The target is the large ribosomal subunit protein bL21c from Ochrophyta.

Target sequence: MDYAIIEASGRQYWIEPKNFININRIPIKTGSTLEIRRILFVKKEESIFIGQPYLNQFKIKATVGKHFLGPKLVVFKMKPKKKYKRKSGHRQQLSRLVINTIES

Starting binder: GLEEYFSPETVKLAERAFRRSIAEGLGEKDKKITERDIDMAVAYFLLALANGDRYLGAALDVLNKFFSKKQARKVIKLFKKYIKEARAQ

Here is the predicted structure of the unmutated complex.
Amino acid sequence: MDYAIIEASGRQYWIEPKNFININRIPIKTGSTLEIRRILFVKKEESIFIGQPYLNQFKIKATVGKHFLGPKLVVFKMKPKKKYKRKSGHRQQLSRLVINTIES
Amino acid sequence: GLEEYFSPETVKLAERAFRRSIAEGLGEKDKKITERDIDMAVAYFLLALANGDRYLGAALDVLNKFFSKKQARKVIKLFKKYIKEARAQ
Repeated sequence: MDYAIIEASGRQYWIEPKNFININRIPIKTGSTLEIRRILFVKKEESIFIGQPYLNQFKIKATVGKHFLGPKLVVFKMKPKKKYKRKSGHRQQLSRLVINTIES
Repeated sequence: GLEEYFSPETVKLAERAFRRSIAEGLGEKDKKITERDIDMAVAYFLLALANGDRYLGAALDVLNKFFSKKQARKVIKLFKKYIKEARAQ
């Protein structure tokens, strides 16, 4: 029952080993392994470690899974009388990170 | 690093105190709230406690999954009571 909180791109993410998170797209090939360095909180083997703000004693390995587009944003459909159409097709570019291990 | 404020013993007591405060704040158990959700609330709250306002918003956002703002304040008040008791031992 290990878990952690990391920081990426100014956001906090909850992670667990052998699970995944979806972050803003990164320019790294699928299958590549990376090390997450900005670790805020770790629970490992019944012990809790809290960074102020970062924990340097842990290494979190992740594998880039896939790159994809998020769901289309729901566009508010009440338009003003102006005849403009905002592009409603925005989809966030995402990368899946599969969390491999939390190592000390 | 952080052991003067968050020794392993103090962190364990703070975790227990906050979990108890959540259980009492819920009162009427809701089965849709998972243990994972509670683990998140605890972790973000402890992070905010150690680092201040920068992480308080994230902690409150997680608490608001379970509680109204009034209920969340009650949970925090109970936590302060329990952690004060734990430090007195």

All structures and binding effects here were computed, and it would take experiments to confirm them.

## Mutant 1: K32->A + Y44->F

When K32->A + Y44->F was modeled, the complex was essentially unaffected, so the starting design remained the baseline. Binder loop position 32 made no lasting contact either way. In helix 2, F44 kept the tyrosine's contact with target I5 and also reached Q12, suggesting that the hydroxyl was dispensable.

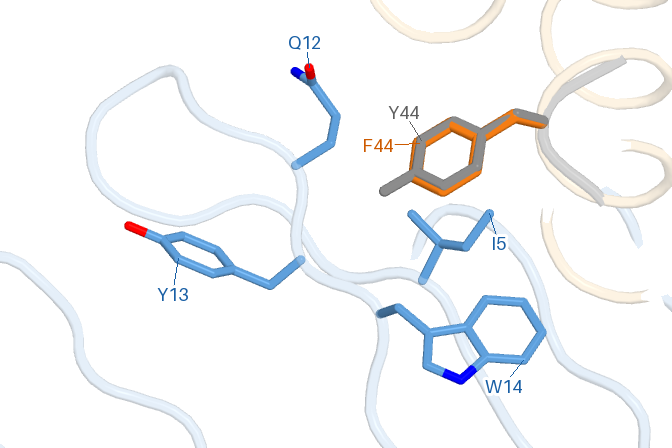
Y44->F by target I5, Q12 and W14, with the old side chain gray, the new one orange and target residues blue. Here and below, any dashes link polar atoms that lie close in one sampled model; the text goes by what most predictions agree on, which may be fewer bonds.

## Mutant 2: R19->I

In the presence of R19->I, predicted binding appeared unchanged, and the baseline stayed. This helix 1 arginine had only grazed target Y3, and isoleucine made no steady contact. Binder R54 and Y55 picked up target P53 without evident benefit.

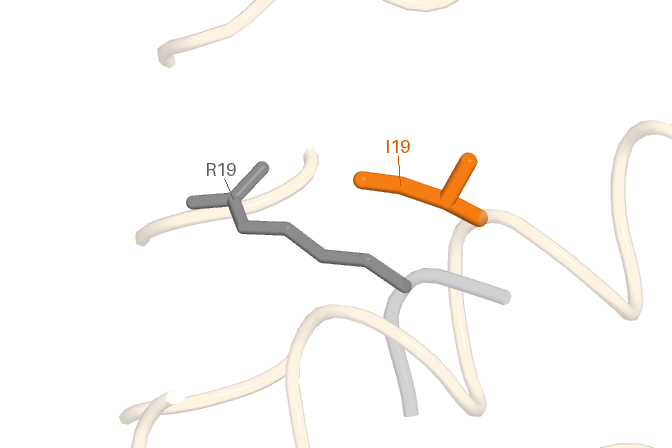
R19->I, with the old binder overlaid on the new pose and no target residue near enough to draw.

## Mutant 3: L2->T + A43->W

Benchmarked against the baseline, L2->T + A43->W ranked far lower for predicted binding and was dropped. Binder L2, in the N-terminal loop, had only brushed target Q52, while A43 in helix 2 had nestled against target W14 and F41. The mutant could not be placed reliably on the target. Crowding by tryptophan was a plausible cause, though the edits were not separated.

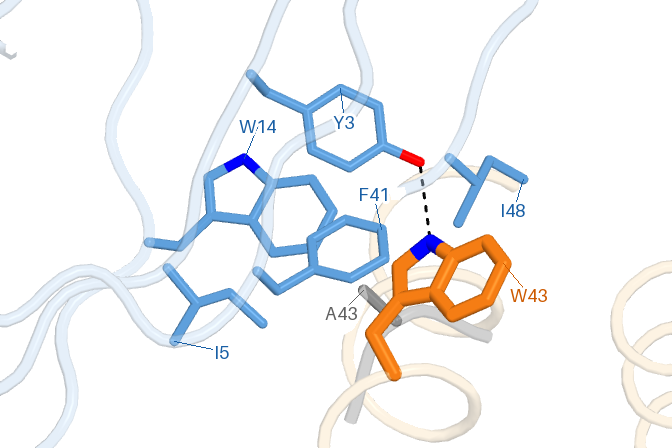
A43->W among target Y3, I5, W14, F41 and I48.

## Mutant 4: V11->M + L47->R

The V11->M + L47->R mutant's modeled grip was looser than the baseline's, and it was set aside. In helix 1, M11 kept target I50 but lost I48. In helix 2, R47 kept target L40 and traded I5 for I50, while binder Y55 came away from target Q12 and L40. A charge among these greasy side chains was probably costly, but methionine may have contributed.

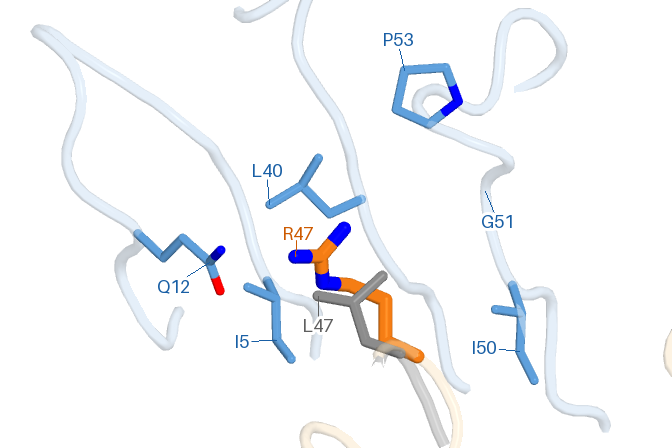
L47->R near target I5, L40 and I50.

## Mutant 5: A43->F

When it came to A43->F, predicted binding got much worse, so alanine stayed. Phenylalanine added target Y3 and I48 to the existing W14 and F41 contacts. However, binder D39, L46 and L47 lost their hold on target Y3, I50 and I5, respectively. The ring likely propped helix 2 away from the surface, gaining contacts at its neighbors' expense.

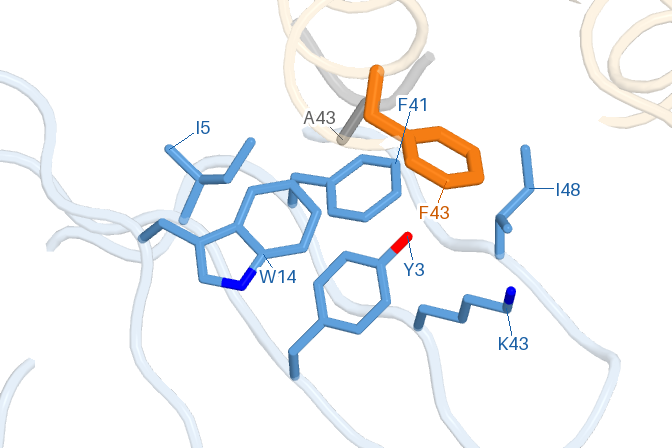
A43->F against target Y3, W14, F41 and I48.

## Mutant 6: Y44->D

When Y44->D was modeled, the complex was strongly destabilized, and the edit was discarded. Tyrosine had rested on target I5, whereas aspartate only skimmed I5 and Q12. Since phenylalanine had been tolerated, this spot seemed to need a large nonpolar surface, which a short, charged side chain cannot supply.

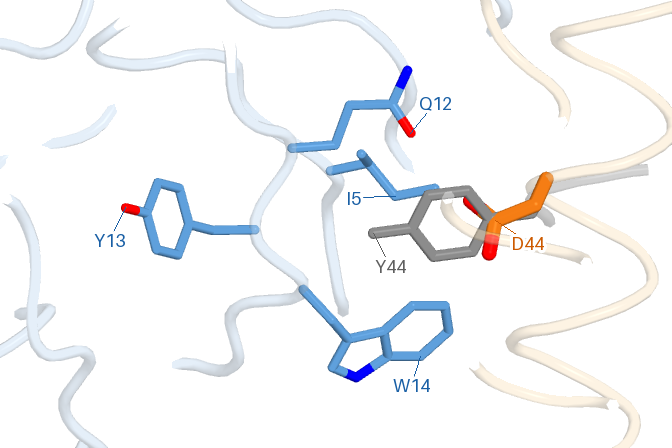
Y44->D near target I5 and Q12.

## Mutant 7: N51->E

In the presence of N51->E, predicted binding appeared diminished, so asparagine was retained. Both residues at this helix 2 position touched target P53, but only asparagine hydrogen-bonded to the backbone of target G51. Glutamate is longer and cannot donate a hydrogen bond when charged, which may explain the loss.

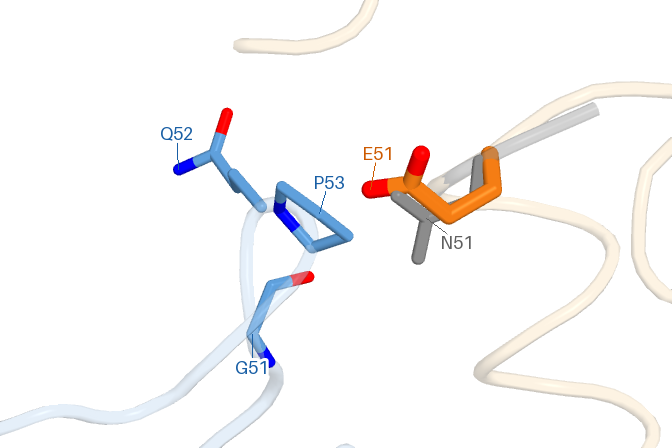
N51->E beside target G51, Q52 and P53.

## Mutant 8: A50->V

Benchmarked against the baseline, A50->V ranked higher for predicted binding and became the new baseline. The binder's helix 2 alanine had hardly reached target I50, G51 and Q52. Valine settled against target I50 and Q52, its extra methyl groups apparently filling spare room without displacing other contacts.

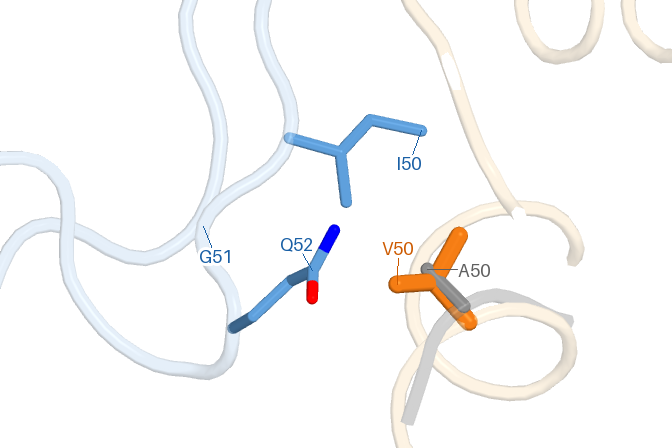
A50->V facing target I50, G51 and Q52.

## Mutant 9: E3->M + A41->V

The E3->M + A41->V mutant's modeled grip was tighter, and both edits joined V50 in the baseline. In the binder's strand, E3 had made no steady contact, but M3 lay against target F49 and L55, a good match for a flexible hydrophobic side chain. Position 41 in helix 2 had no steady contact before or after.

Binder L2 and E4 also gained backbone hydrogen bonds to target Q52 and I50, respectively, as in strand pairing, and L2 leaned on Q52. This apparently outweighed losses that included the salt bridge from binder R54 to target E7. Methionine offered the more direct explanation, but neither edit was tested alone.

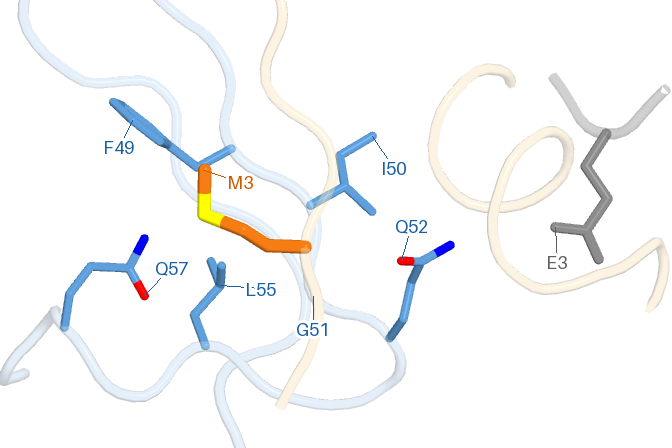
E3->M near target F49 and L55, with the old binder overlaid on the new pose.

## Mutant 10: F6->L

When it came to F6->L, predicted binding got worse, and the baseline stood. Leucine preserved this strand residue's backbone hydrogen bond to target I48 and its contacts with I48 and I50. Nearby, though, binder Y5 lost its hydrogen bond to target S47, and binder P8 left target E46. The aromatic ring may have helped seat that whole stretch.

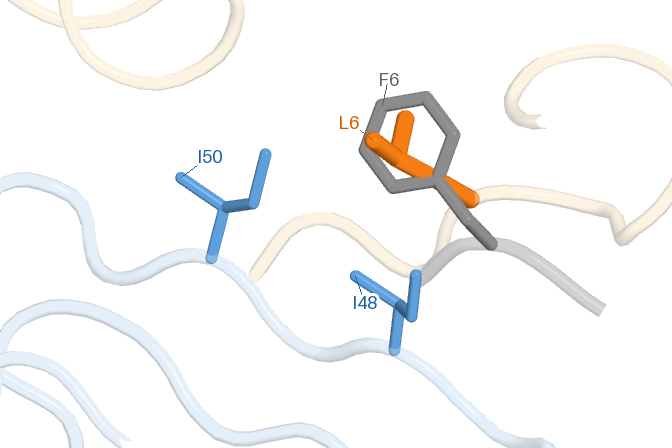
F6->L against target I48 and I50.

## Mutant 11: L2->H + F6->I

When L2->H + F6->I was modeled, the complex was destabilized, and neither edit was kept. Binder H2 retained the backbone bond to target Q52 but no longer nestled against it. I6 held target I48 and I50, yet the binder's Y5 and P8 contacts disappeared just as with leucine. That repetition pointed toward position 6, without clearing histidine.

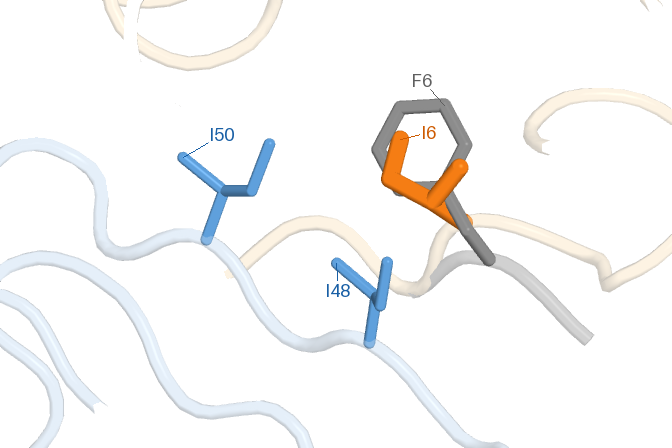
F6->I against target I48 and I50.

## Mutant 12: F6->Y + A43->G

In the presence of F6->Y + A43->G, predicted binding appeared weaker, and the pair was dropped. The binder shifted: Y6 lost target I48 and I50 and merely brushed Q52, while L2 and M3 came off target Q52 and F49. G43 lost target W14 and only skimmed I5 and F41. Either a hydroxyl in a hydrophobic site or the loss of alanine's methyl could have unsettled the fit.

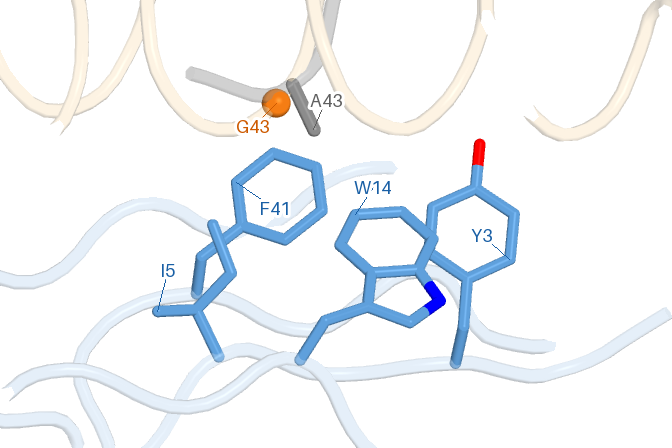
A43->G near target I5, W14 and F41.

## Mutant 13: L46->F

Benchmarked against the baseline, L46->F ranked lower for predicted binding and was not kept. In helix 2, phenylalanine made fuller contact with target I48 and I50 than leucine had. But binder Y44 lost target W14, and L2 no longer leaned on target Q52, suggesting that the extra bulk disturbed the fit elsewhere.

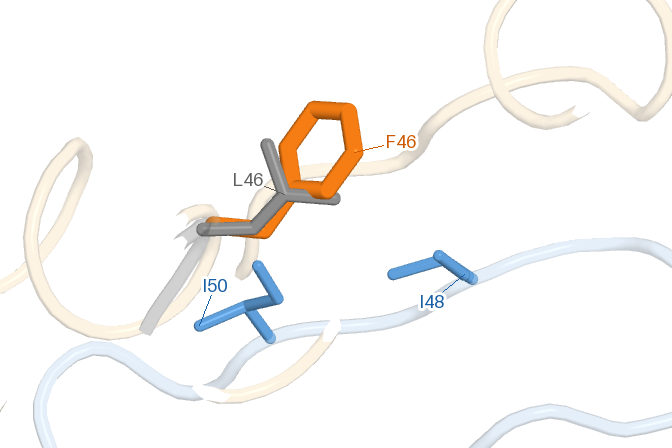
L46->F against target I48 and I50.

## Mutant 14: R36->Q + L46->P

The R36->Q + L46->P mutant's modeled grip was far looser, so the baseline held. Binder R36's salt bridge to target E16 became a neutral hydrogen bond. P46 only grazed target I50, and binder Y44 lost target W14. Proline lacks the backbone NH that a helix needs and may have distorted helix 2, though the lost charge pair could also have mattered.

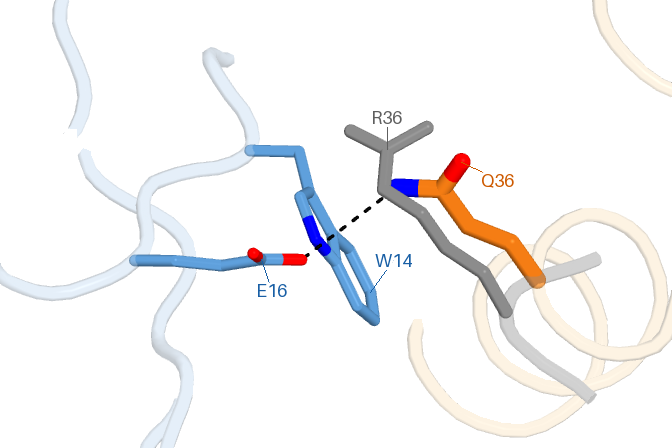
R36->Q near target W14 and E16.

## Mutant 15: E4->Y + V11->L

When it came to E4->Y + V11->L, predicted binding got worse, and both were discarded. In the binder's strand, Y4 kept the backbone bond to target I50 and added contact with Q52. In helix 1, L11 kept target I48 and also reached K43. These contacts did not explain the decline.

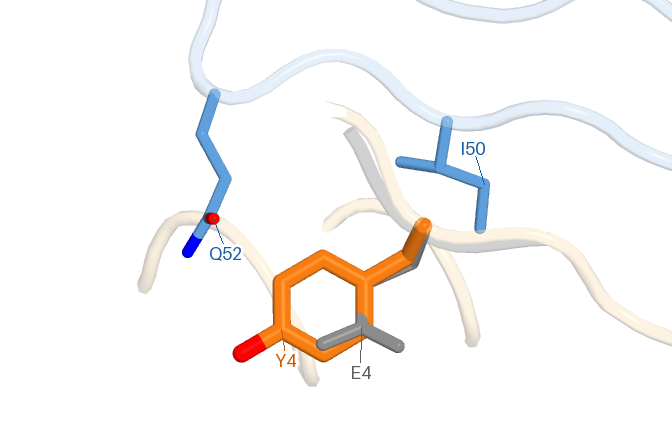
E4->Y beside target I50 and Q52.

## Mutant 16: L2->V + R54->Y

When L2->V + R54->Y was modeled, the complex was about as stable as before, and the baseline stayed. Binder V2 kept the backbone bond to target Q52 without leucine's side-chain contact. In helix 3, position 54 swapped a faint contact with target E7 for faint ones with G10 and Q12, and binder Y55 lost target L40. Both edited side chains seemed peripheral, unless their effects canceled.

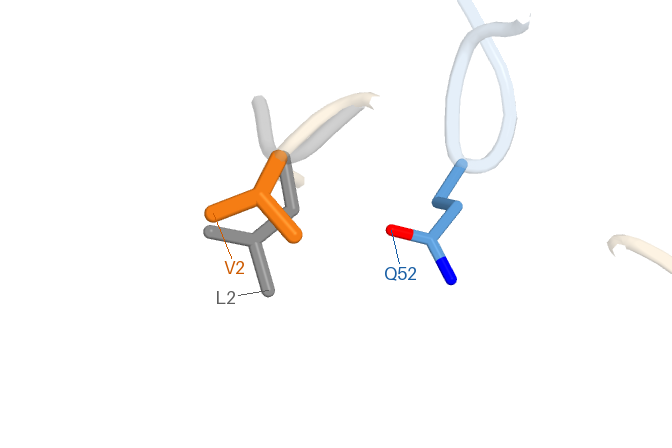
L2->V beside target Q52.

## The best design and what the target wants

The best design carried E3->M + A41->V + A50->V. Its predicted binding ranked far above the start's, with a confidently modeled interface.

Final binder: GLMEYFSPETVKLAERAFRRSIAEGLGEKDKKITERDIDMVVAYFLLALVNGDRYLGAALDVLNKFFSKKQARKVIKLFKKYIKEARAQ

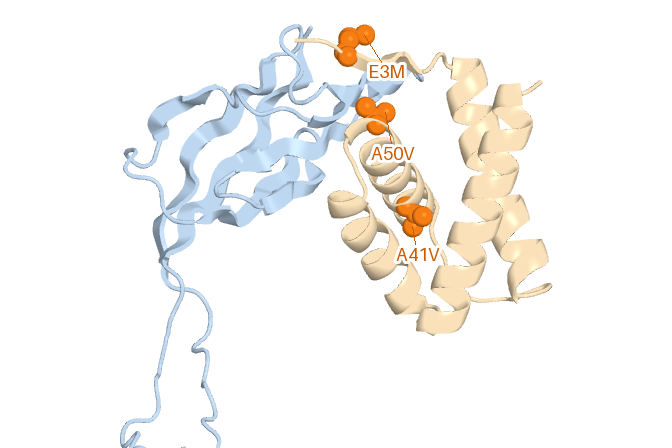
The final complex, with the target pale blue, the binder pale orange and the side chains changed from the start as orange spheres.

The predictions favored a binder strand paired with the target's I48 to Q52 stretch, through backbone hydrogen bonds from binder positions 2, 4 and 6. Along it, they favored methionine at 3 against target F49 and L55, and phenylalanine at 6 against target I48 and I50.

On helix 2, they favored side chains sized to the available room: alanine at 43 against target W14 and F41, an aromatic at 44 over target I5, leucine at 46 and 47, and valine at 50 against target I50 and Q52. The preferred design also kept polar links from binder N51 to the target G51 backbone, R36 to target E16, and E15 to target K43, although only N51 was tested alone.

They argued against bulky rings at binder positions 43 and 46, aliphatic replacements at 6, and acidic residues at 44 or 51. With less certainty, since these came in paired edits, they also disfavored arginine at 47 and proline within helix 2.